# Reading the interface between a minibinder and a DUF6314 protein

The target was a DUF6314 domain-containing protein from Pseudomonadota. Its binding site consisted mostly of β-strands, with contributions from several loops, and its partner was an 81-residue minibinder.

Target sequence: MFKNLLGSWYLKKKISNGFLGEGLVYLKSKKLNNFHYEEKSLIHKKGNGNTISGYQQFDIIENKNFIKFYFLLGDKKNKIYQKFNNNFKENLISWYFCKKDTYKTYLKVINNNLFKIDHLITGPNKRILIQNTYFRSCKNN

Starting binder sequence: MSDDENYAIIEISDGMSEDEAIEFILIMLASMPPYGSGKIEIRVVSPTSVKYRGERFEASKEAADELVAVLRRIKRELEAQ

Modelled complex:
């Protein structure tokens, strides 16, 4: 799966309550079945001058049974924060539970030039949907 | 500094309401992986260029409430200048 997704990506974010985002993502191979994900992104609300900027990186391990995202550095290095069972490539879902909140993550690869990672965060007083769409970009600098 | 650390920066104007600030903080926390390591920086961009830095966060309501309290304090200080 991720072997075919190596390279540079343009990221578009659609987020609940009128938030939009865009970013640049780079996916590279570290070793066979080990990949590195790096993202720089900007999030804003339509008609608002305020912004959130972010930088994220994590590693991905993929085999026939699972796909795992894990932290690279700090006290959390080598801890898994997302795990997908690799039984159905079309509809990969991961659940994470924190107190009263549920974090449901969807991973879907459409083709070698388009994939999606969506997060649905729900709790007693919140429902936030983050839709990330990745479009392969031309390689540059 | 460290290019291998996760981070998020909220840049706000002095015109942002409390409800807007809470919403932005919640979206920031939701858009980052839940982990105990990383940096959060809150920057207030205004004619006076007041800046503030925060650290470590967790994806929890308690973390969001603490960040809102910090923002509330910063806005109050700016208004009292």

In the starting complex, the binder's first strand paired with the target strand running through Thr51, Ser53 and Tyr55. Its first helix lay against a hydrophobic patch formed by target Ile15, Phe19, Ile52 and Ile128.

All structures and outcomes here were inferred from a model's predictions, not measured. Each mutant was made from the best design so far and compared with it.

## 1. N6Q/E23D

The N6Q/E23D mutant was predicted to bind less tightly than the starting design. Binder Asn6, in a loop, had hydrogen-bonded to the backbone of target Gln57, while Glu23, in the first helix, had engaged target Asn17, Phe19 and Lys45. Lengthening one side chain and shortening the other may have misaligned their polar groups, but the mutant could not be placed reliably on the target.

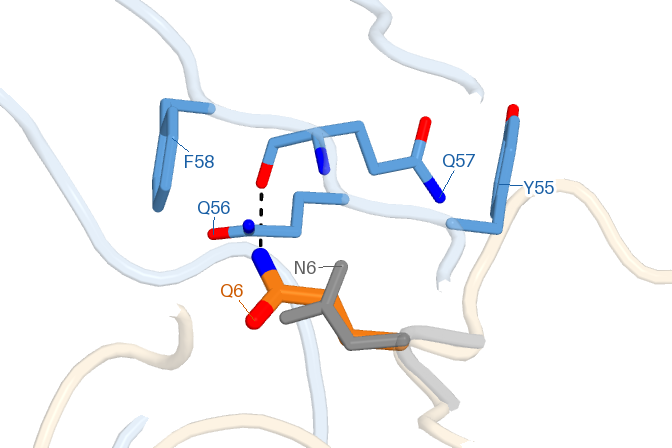
N6Q with target Tyr55, Gln56, Gln57 and Phe58, showing the old side chain in gray, the new one in orange and target residues in blue. Dashes in these pictures mark polar contacts in a single prediction; the discussion ignores those that don't recur across predictions.

## 2. D3Q/E23M

In the D3Q/E23M mutant, predicted recognition of the target was poorer. Binder loop residue Asp3 had only grazed target Tyr55 and Gln57, whereas binder Glu23 had formed a salt bridge with target Lys45. Methionine cannot supply that charge, a plausible cost, although the paired replacements and an uncertain structure left the cause open.

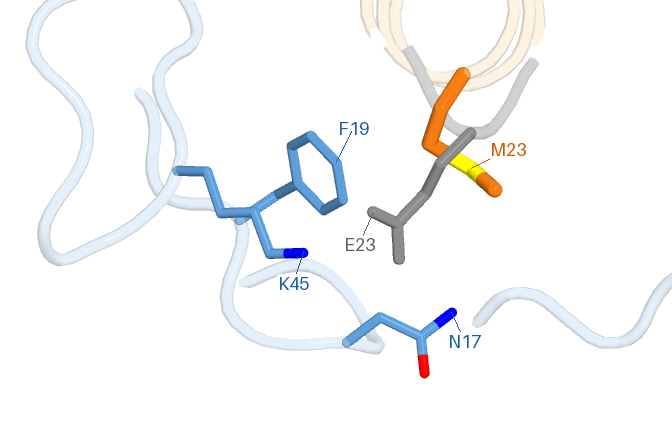
E23M with target Asn17, Phe19 and Lys45.

## 3. E5R/S13A

By the model's reckoning, E5R/S13A was a weaker binder than the best design so far. Ser13, in the binder's first strand, had hydrogen-bonded to target Asn50 through both backbone and side chain, and alanine removed its hydroxyl. E5R reversed a loop charge in faint contact with target Tyr55 and Gln57. No dependable complex emerged, and either change could have mattered.

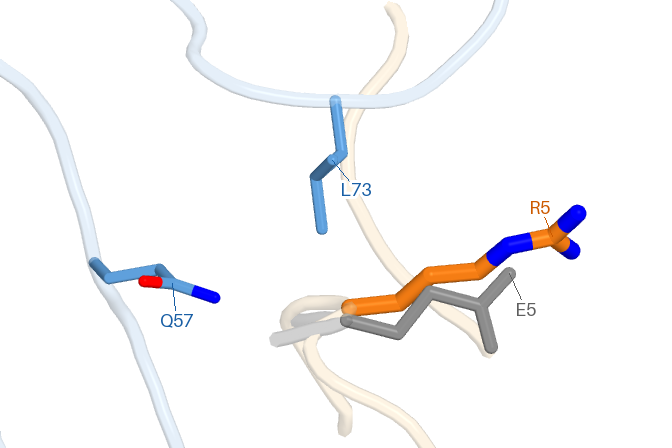
E5R with target Gln57 and Leu73.

## 4. I9W/A59G

The I9W/A59G mutant was expected to hold the target less tightly than the best design so far. Binder Ile9 had paired its backbone with target Ser53, while Ala59, in the third strand, had no lasting target contact. A bulky indole or a flexible glycine might have unsettled the binder's strands, but the modelled arrangement was too uncertain to tell.

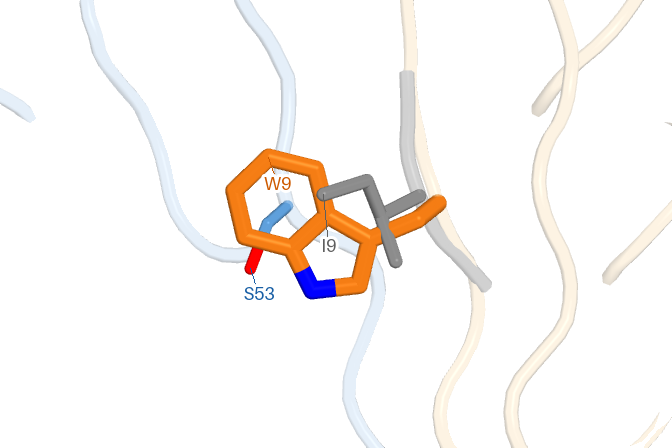
I9W with target Ser53.

## 5. I9L

With I9L alone, modelled recognition was poorer, and the binder had no well-defined position. Leucine offers target Ser53 the same backbone groups as isoleucine, so that contact did not explain the result. Isoleucine branches at its β-carbon and generally suits strands better, suggesting that its shape helped support the binder's first strand.

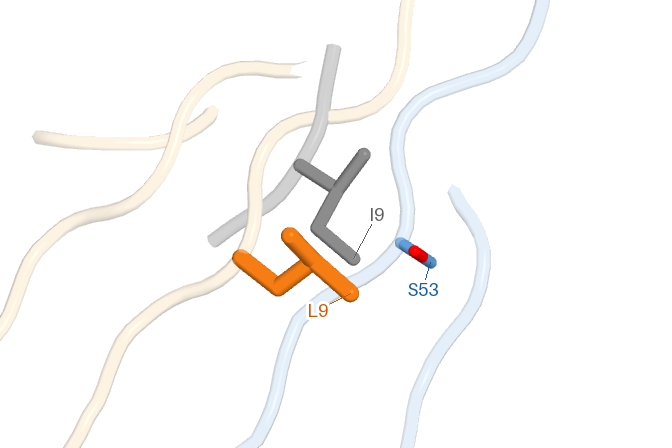
I9L with target Ser53.

## 6. I9V/I12Q

The model judged I9V/I12Q a weaker binder than the best design so far and could not orient it reliably. Valine preserved β-branching opposite target Ser53 but reduced the side chain's volume. Glutamine introduced polarity where binder Ile12 had brushed target Asn50. Either loss of hydrophobic bulk might have compromised the first strand.

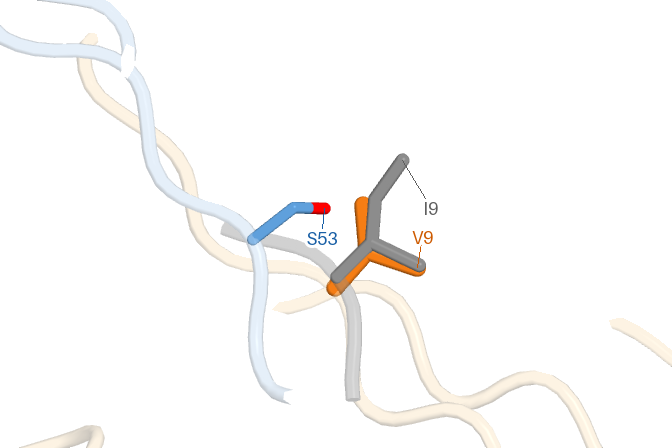
I9V with target Ser53.

## 7. F24Y/I27N

The F24Y/I27N mutant was computed to bind less tightly than the best design so far. Both positions lay in the binder's first helix and had rested against target Phe19 and Ile52, with Ile27 also reaching target Ile15 and Ile128. The pair made this helix face more polar, but gave no trustworthy structure, and this comparison could not separate their effects.

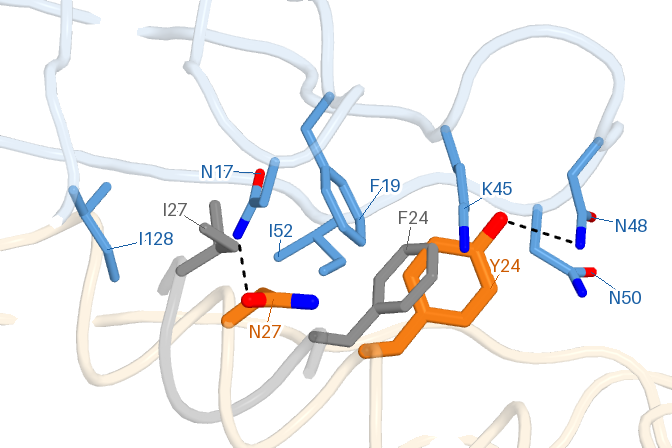
F24Y/I27N with target residues including Phe19, Asn48, Ile52 and Ile128.

## 8. A8L/E11I

In A8L/E11I, predicted recognition fell. Within the binder's first strand, Ala8 had lightly touched target Ser53 and Gly54, and Glu11 had paired with the backbone of target Thr51. Leucine may have crowded the junction between the strands, although the mutant's placement was unresolved and the isoleucine could also have contributed.

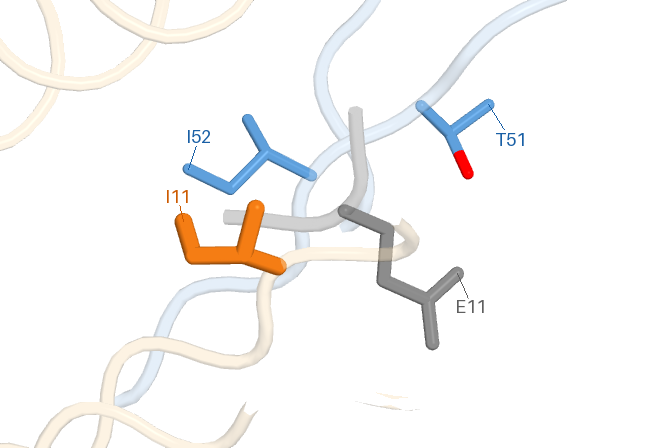
E11I with target Thr51 and Ile52.

## 9. E23R/F24Y

By the model's estimate, E23R/F24Y was a weaker binder than the best design so far. Arginine put a positive charge where binder Glu23 had paired with target Lys45, and tyrosine added a hydroxyl to the neighbouring ring. Repulsion from the lysine was a reasonable suspicion, but there was no reliable complex in which to check it.

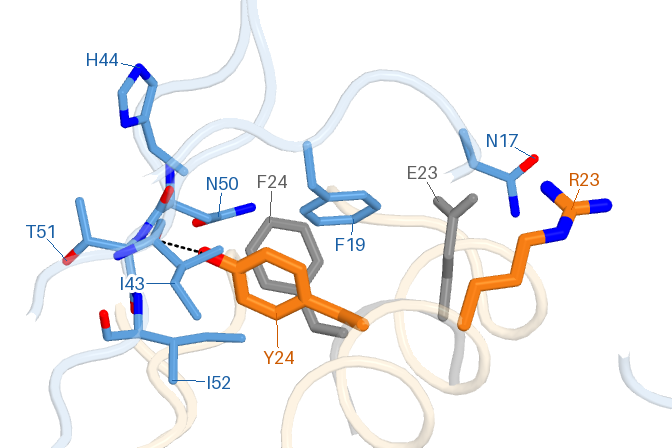
E23R/F24Y with target residues including Asn17, Phe19, Asn50 and Ile52.

## 10. I27K

The I27K mutant was predicted to bind less tightly than the best design so far, with no settled orientation. Binder Ile27 had nestled among target Ile15, Phe19, Ile52 and Ile128. Those side chains offer a charged amine no compensation for leaving water, which probably made lysine a poor match.

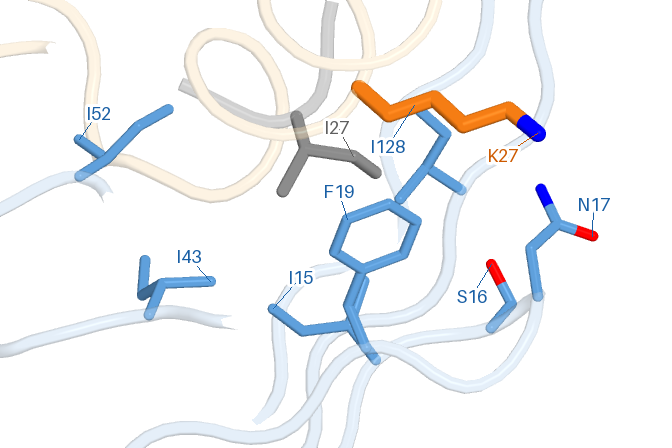
I27K with target residues including Ile15, Phe19, Ile52 and Ile128.

## 11. M16H/M28Y

In M16H/M28Y, computed recognition was poorer. Binder loop residue Met16 had leaned on target Asn50, and Met28, in the first helix, on target Ile52. Both flexible chains became rigid rings, which may have been harder to accommodate. The complex was too uncertain to locate a difficulty at either position.

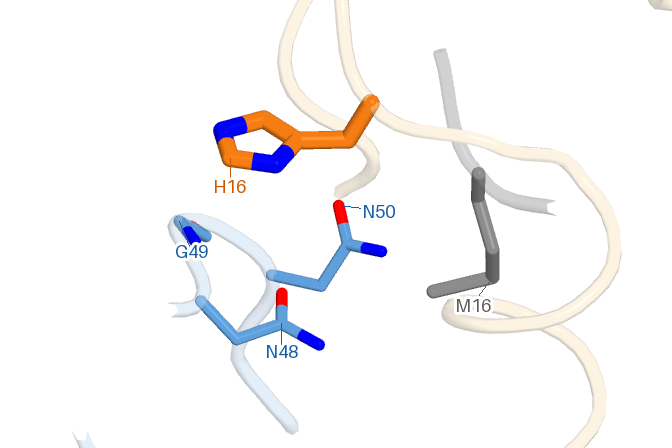
M16H with target Asn48, Gly49 and Asn50.

## 12. I9F/E11V

The model rated I9F/E11V a weaker binder than the best design so far and found no convincing placement. Binder Ile9 and Glu11 had met target Ser53 and Thr51 through their backbones, so the contacts offered little explanation. The result was consistent with a preference for isoleucine at binder position 9, though E11V was not tested separately.

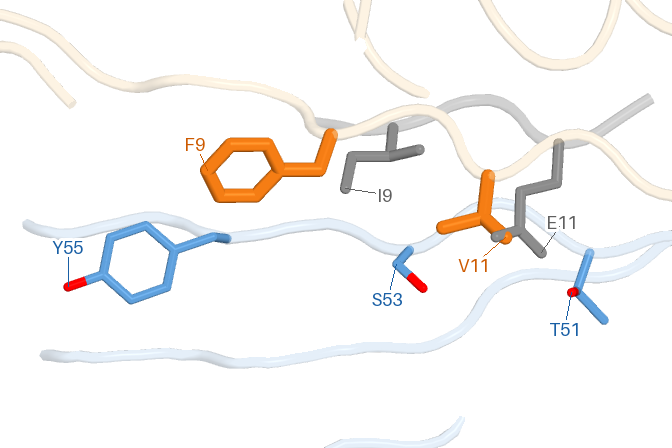
I9F/E11V with target Thr51, Ser53 and Tyr55.

## 13. F24Y

The F24Y mutant was predicted to bind more tightly than the best design so far, and was carried forward. Binder Tyr24 retained packing against target Phe19, Asn50 and Ile52, lost it against Lys45 and Thr51, and now hydrogen-bonded to target Asn48. Elsewhere, binder Pro34 and Tyr35 gained contact with target Tyr81 and Lys76, respectively.

A ring with a polar tip apparently suited this boundary between hydrophobic surface and polar loop. That pointed to I27N and E23R as the likely liabilities in mutants 7 and 9.

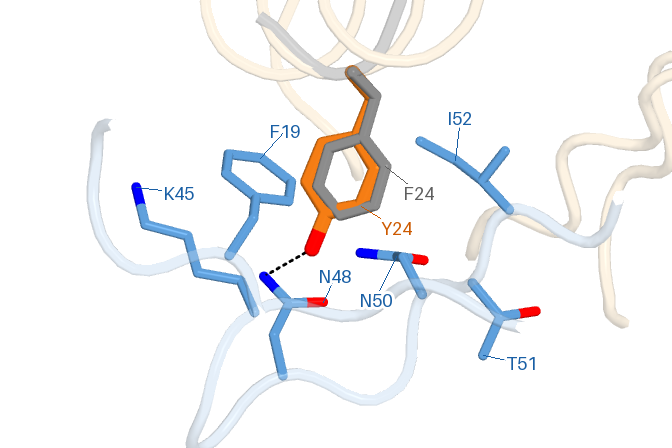
F24Y with target Phe19, Lys45, Asn48, Asn50, Thr51 and Ile52.

## 14. I12V

In the I12V mutant, modelled recognition was poorer than with F24Y alone, and the binder's placement became uncertain. Binder Ile12 had made only marginal contact with target Asn50, hardly an explanation. The missing methyl group might instead have mattered for packing within the binder.

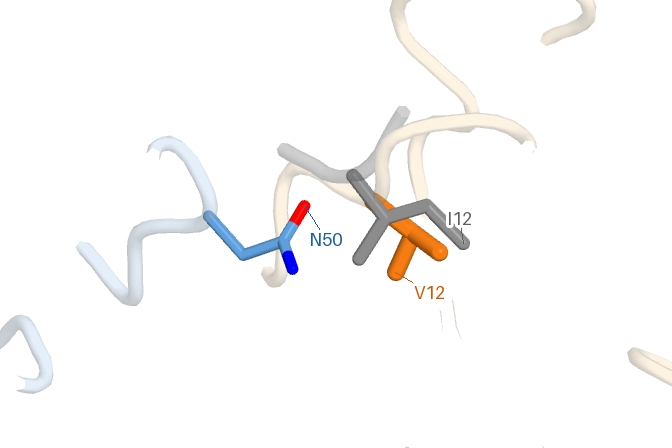
I12V with target Asn50.

## 15. E11T/K61E

By the model's reckoning, E11T/K61E was a stronger binder than the best design so far, and both replacements were kept. Binder Thr11, a good strand former, preserved the backbone pairing with target Thr51. Binder Tyr7 gained packing against target Gly54, and binder Ser37 hydrogen-bonded to the backbone of target Gly74.

In a binder loop, Lys61 had lacked a steady partner, whereas Glu61 sat near the like charge of target Asp101. The gains may have outweighed that repulsion, but neither replacement could be credited alone.

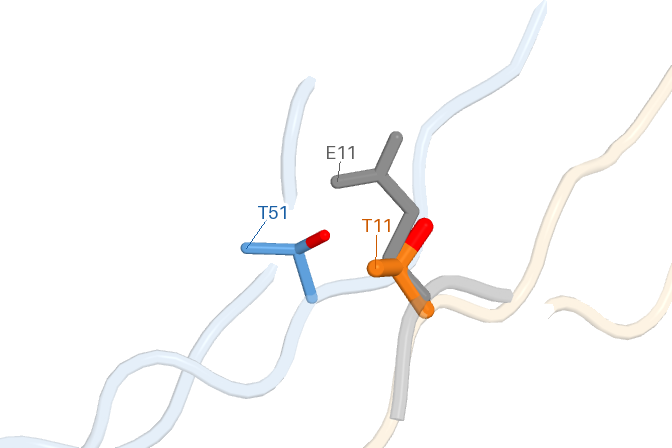
E11T with target Thr51.

## 16. M16A/R73E

The M16A/R73E mutant was expected to bind more tightly than the best design so far, and took its place. Binder Ala16 gave up most of methionine's contact with target Asn50. Meanwhile, binder Glu20 gained hydrogen bonds to target Asn48 and Asn50, and binder Tyr24 settled against target Thr51.

The smaller side chain may have made room for the first helix to engage this target loop. Position 73, in the second helix, had no persistent target contact before or after, but an indirect contribution remained possible.

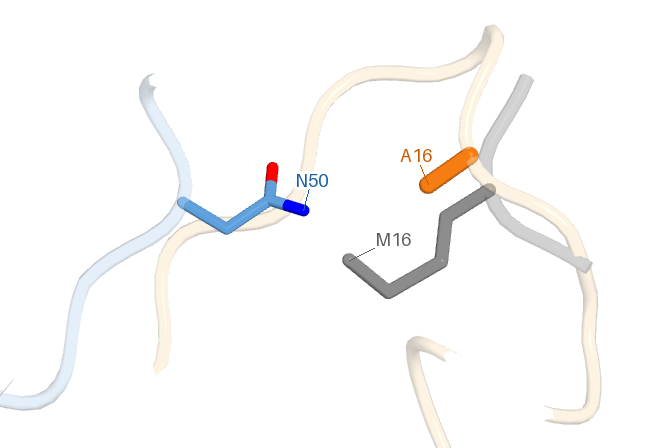
M16A with target Asn50.

## 17. A59N/E61D

In A59N/E61D, predicted recognition was better, so both replacements were retained. Binder Asp61 remained near target Asp101 but now packed against target Lys99 and formed a salt bridge with it, while binder Glu62 lost its own bridge to that lysine. Binder position 59 still had no steady partner.

Binder Asp4 and Tyr35 gained packing with target Tyr55 and Cys98, respectively, while binder Ile12 and Ser37 lost their contacts with target Asn50 and Gly74. The shorter acid may have fitted the lysine better, although its effect was not isolated.

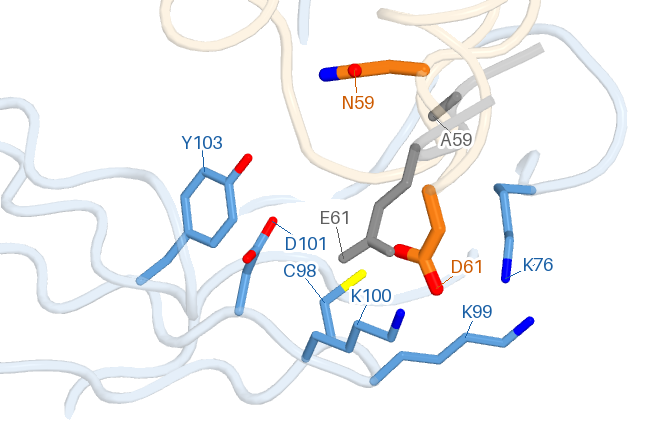
A59N/E61D with target residues including Lys76, Cys98, Lys99 and Asp101.

## 18. I27N

The model judged I27N a weaker binder than the best design so far. Binder Asn27 still touched target Phe19 but lost isoleucine's packing against target Ile15, Ile52 and Ile128. It hydrogen-bonded to target Asn17, while binder Glu23 lost its bond to that residue. Hydrophobic contact thus appeared to have been given up for a mere exchange of hydrogen-bond partners.

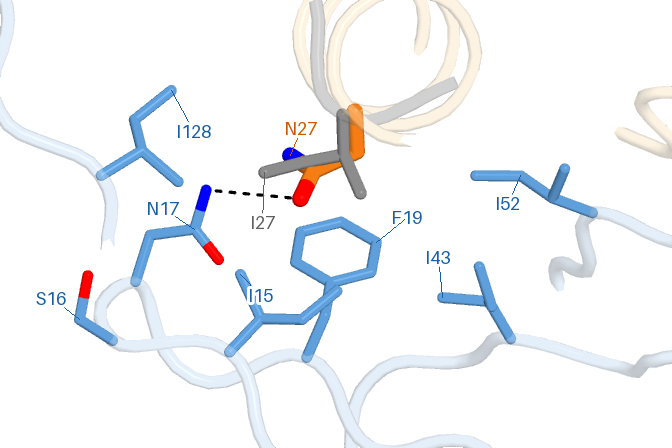
I27N with target residues including Ile15, Asn17, Phe19, Ile52 and Ile128.

## The best design and what the target wants

Mutant 17 ranked highest, with a predicted interface far better than that of the start, from which it differed by E11T/M16A/F24Y/A59N/K61D/R73E.

Final binder sequence: MSDDENYAIITISDGASEDEAIEYILIMLASMPPYGSGKIEIRVVSPTSVKYRGERFENSDEAADELVAVLREIKRELEAQ

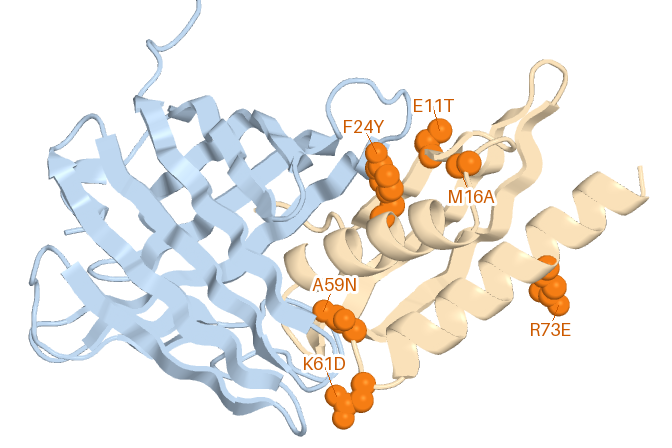
The whole final complex, with the target in pale blue, the binder in pale orange and side chains that differ from the start as orange spheres.

The predictions favored a binder strand that paired through positions 7, 9 and 11 with target Tyr55, Ser53 and Thr51. Although these were backbone bonds, side chains mattered: isoleucine was preferred at binder positions 9 and 12, even over close relatives, and threonine was accommodated at 11.

On the binder's first helix, they favored hydrophobic Ile27 against the patch around target Phe19 and Ile52, Tyr24 with its hydroxyl available to target Asn48, and Glu23 within reach of target Asn17 and Lys45. A small residue at binder position 16 and an aspartate at 61, facing target Lys99, also belonged to the better designs, though both arrived alongside other replacements.

The clearest changes to avoid were a polar or charged residue at binder position 27 and reshaping the isoleucines at 9 and 12. On the less direct evidence of paired replacements, the predictions also disfavored giving up the glutamate at 23.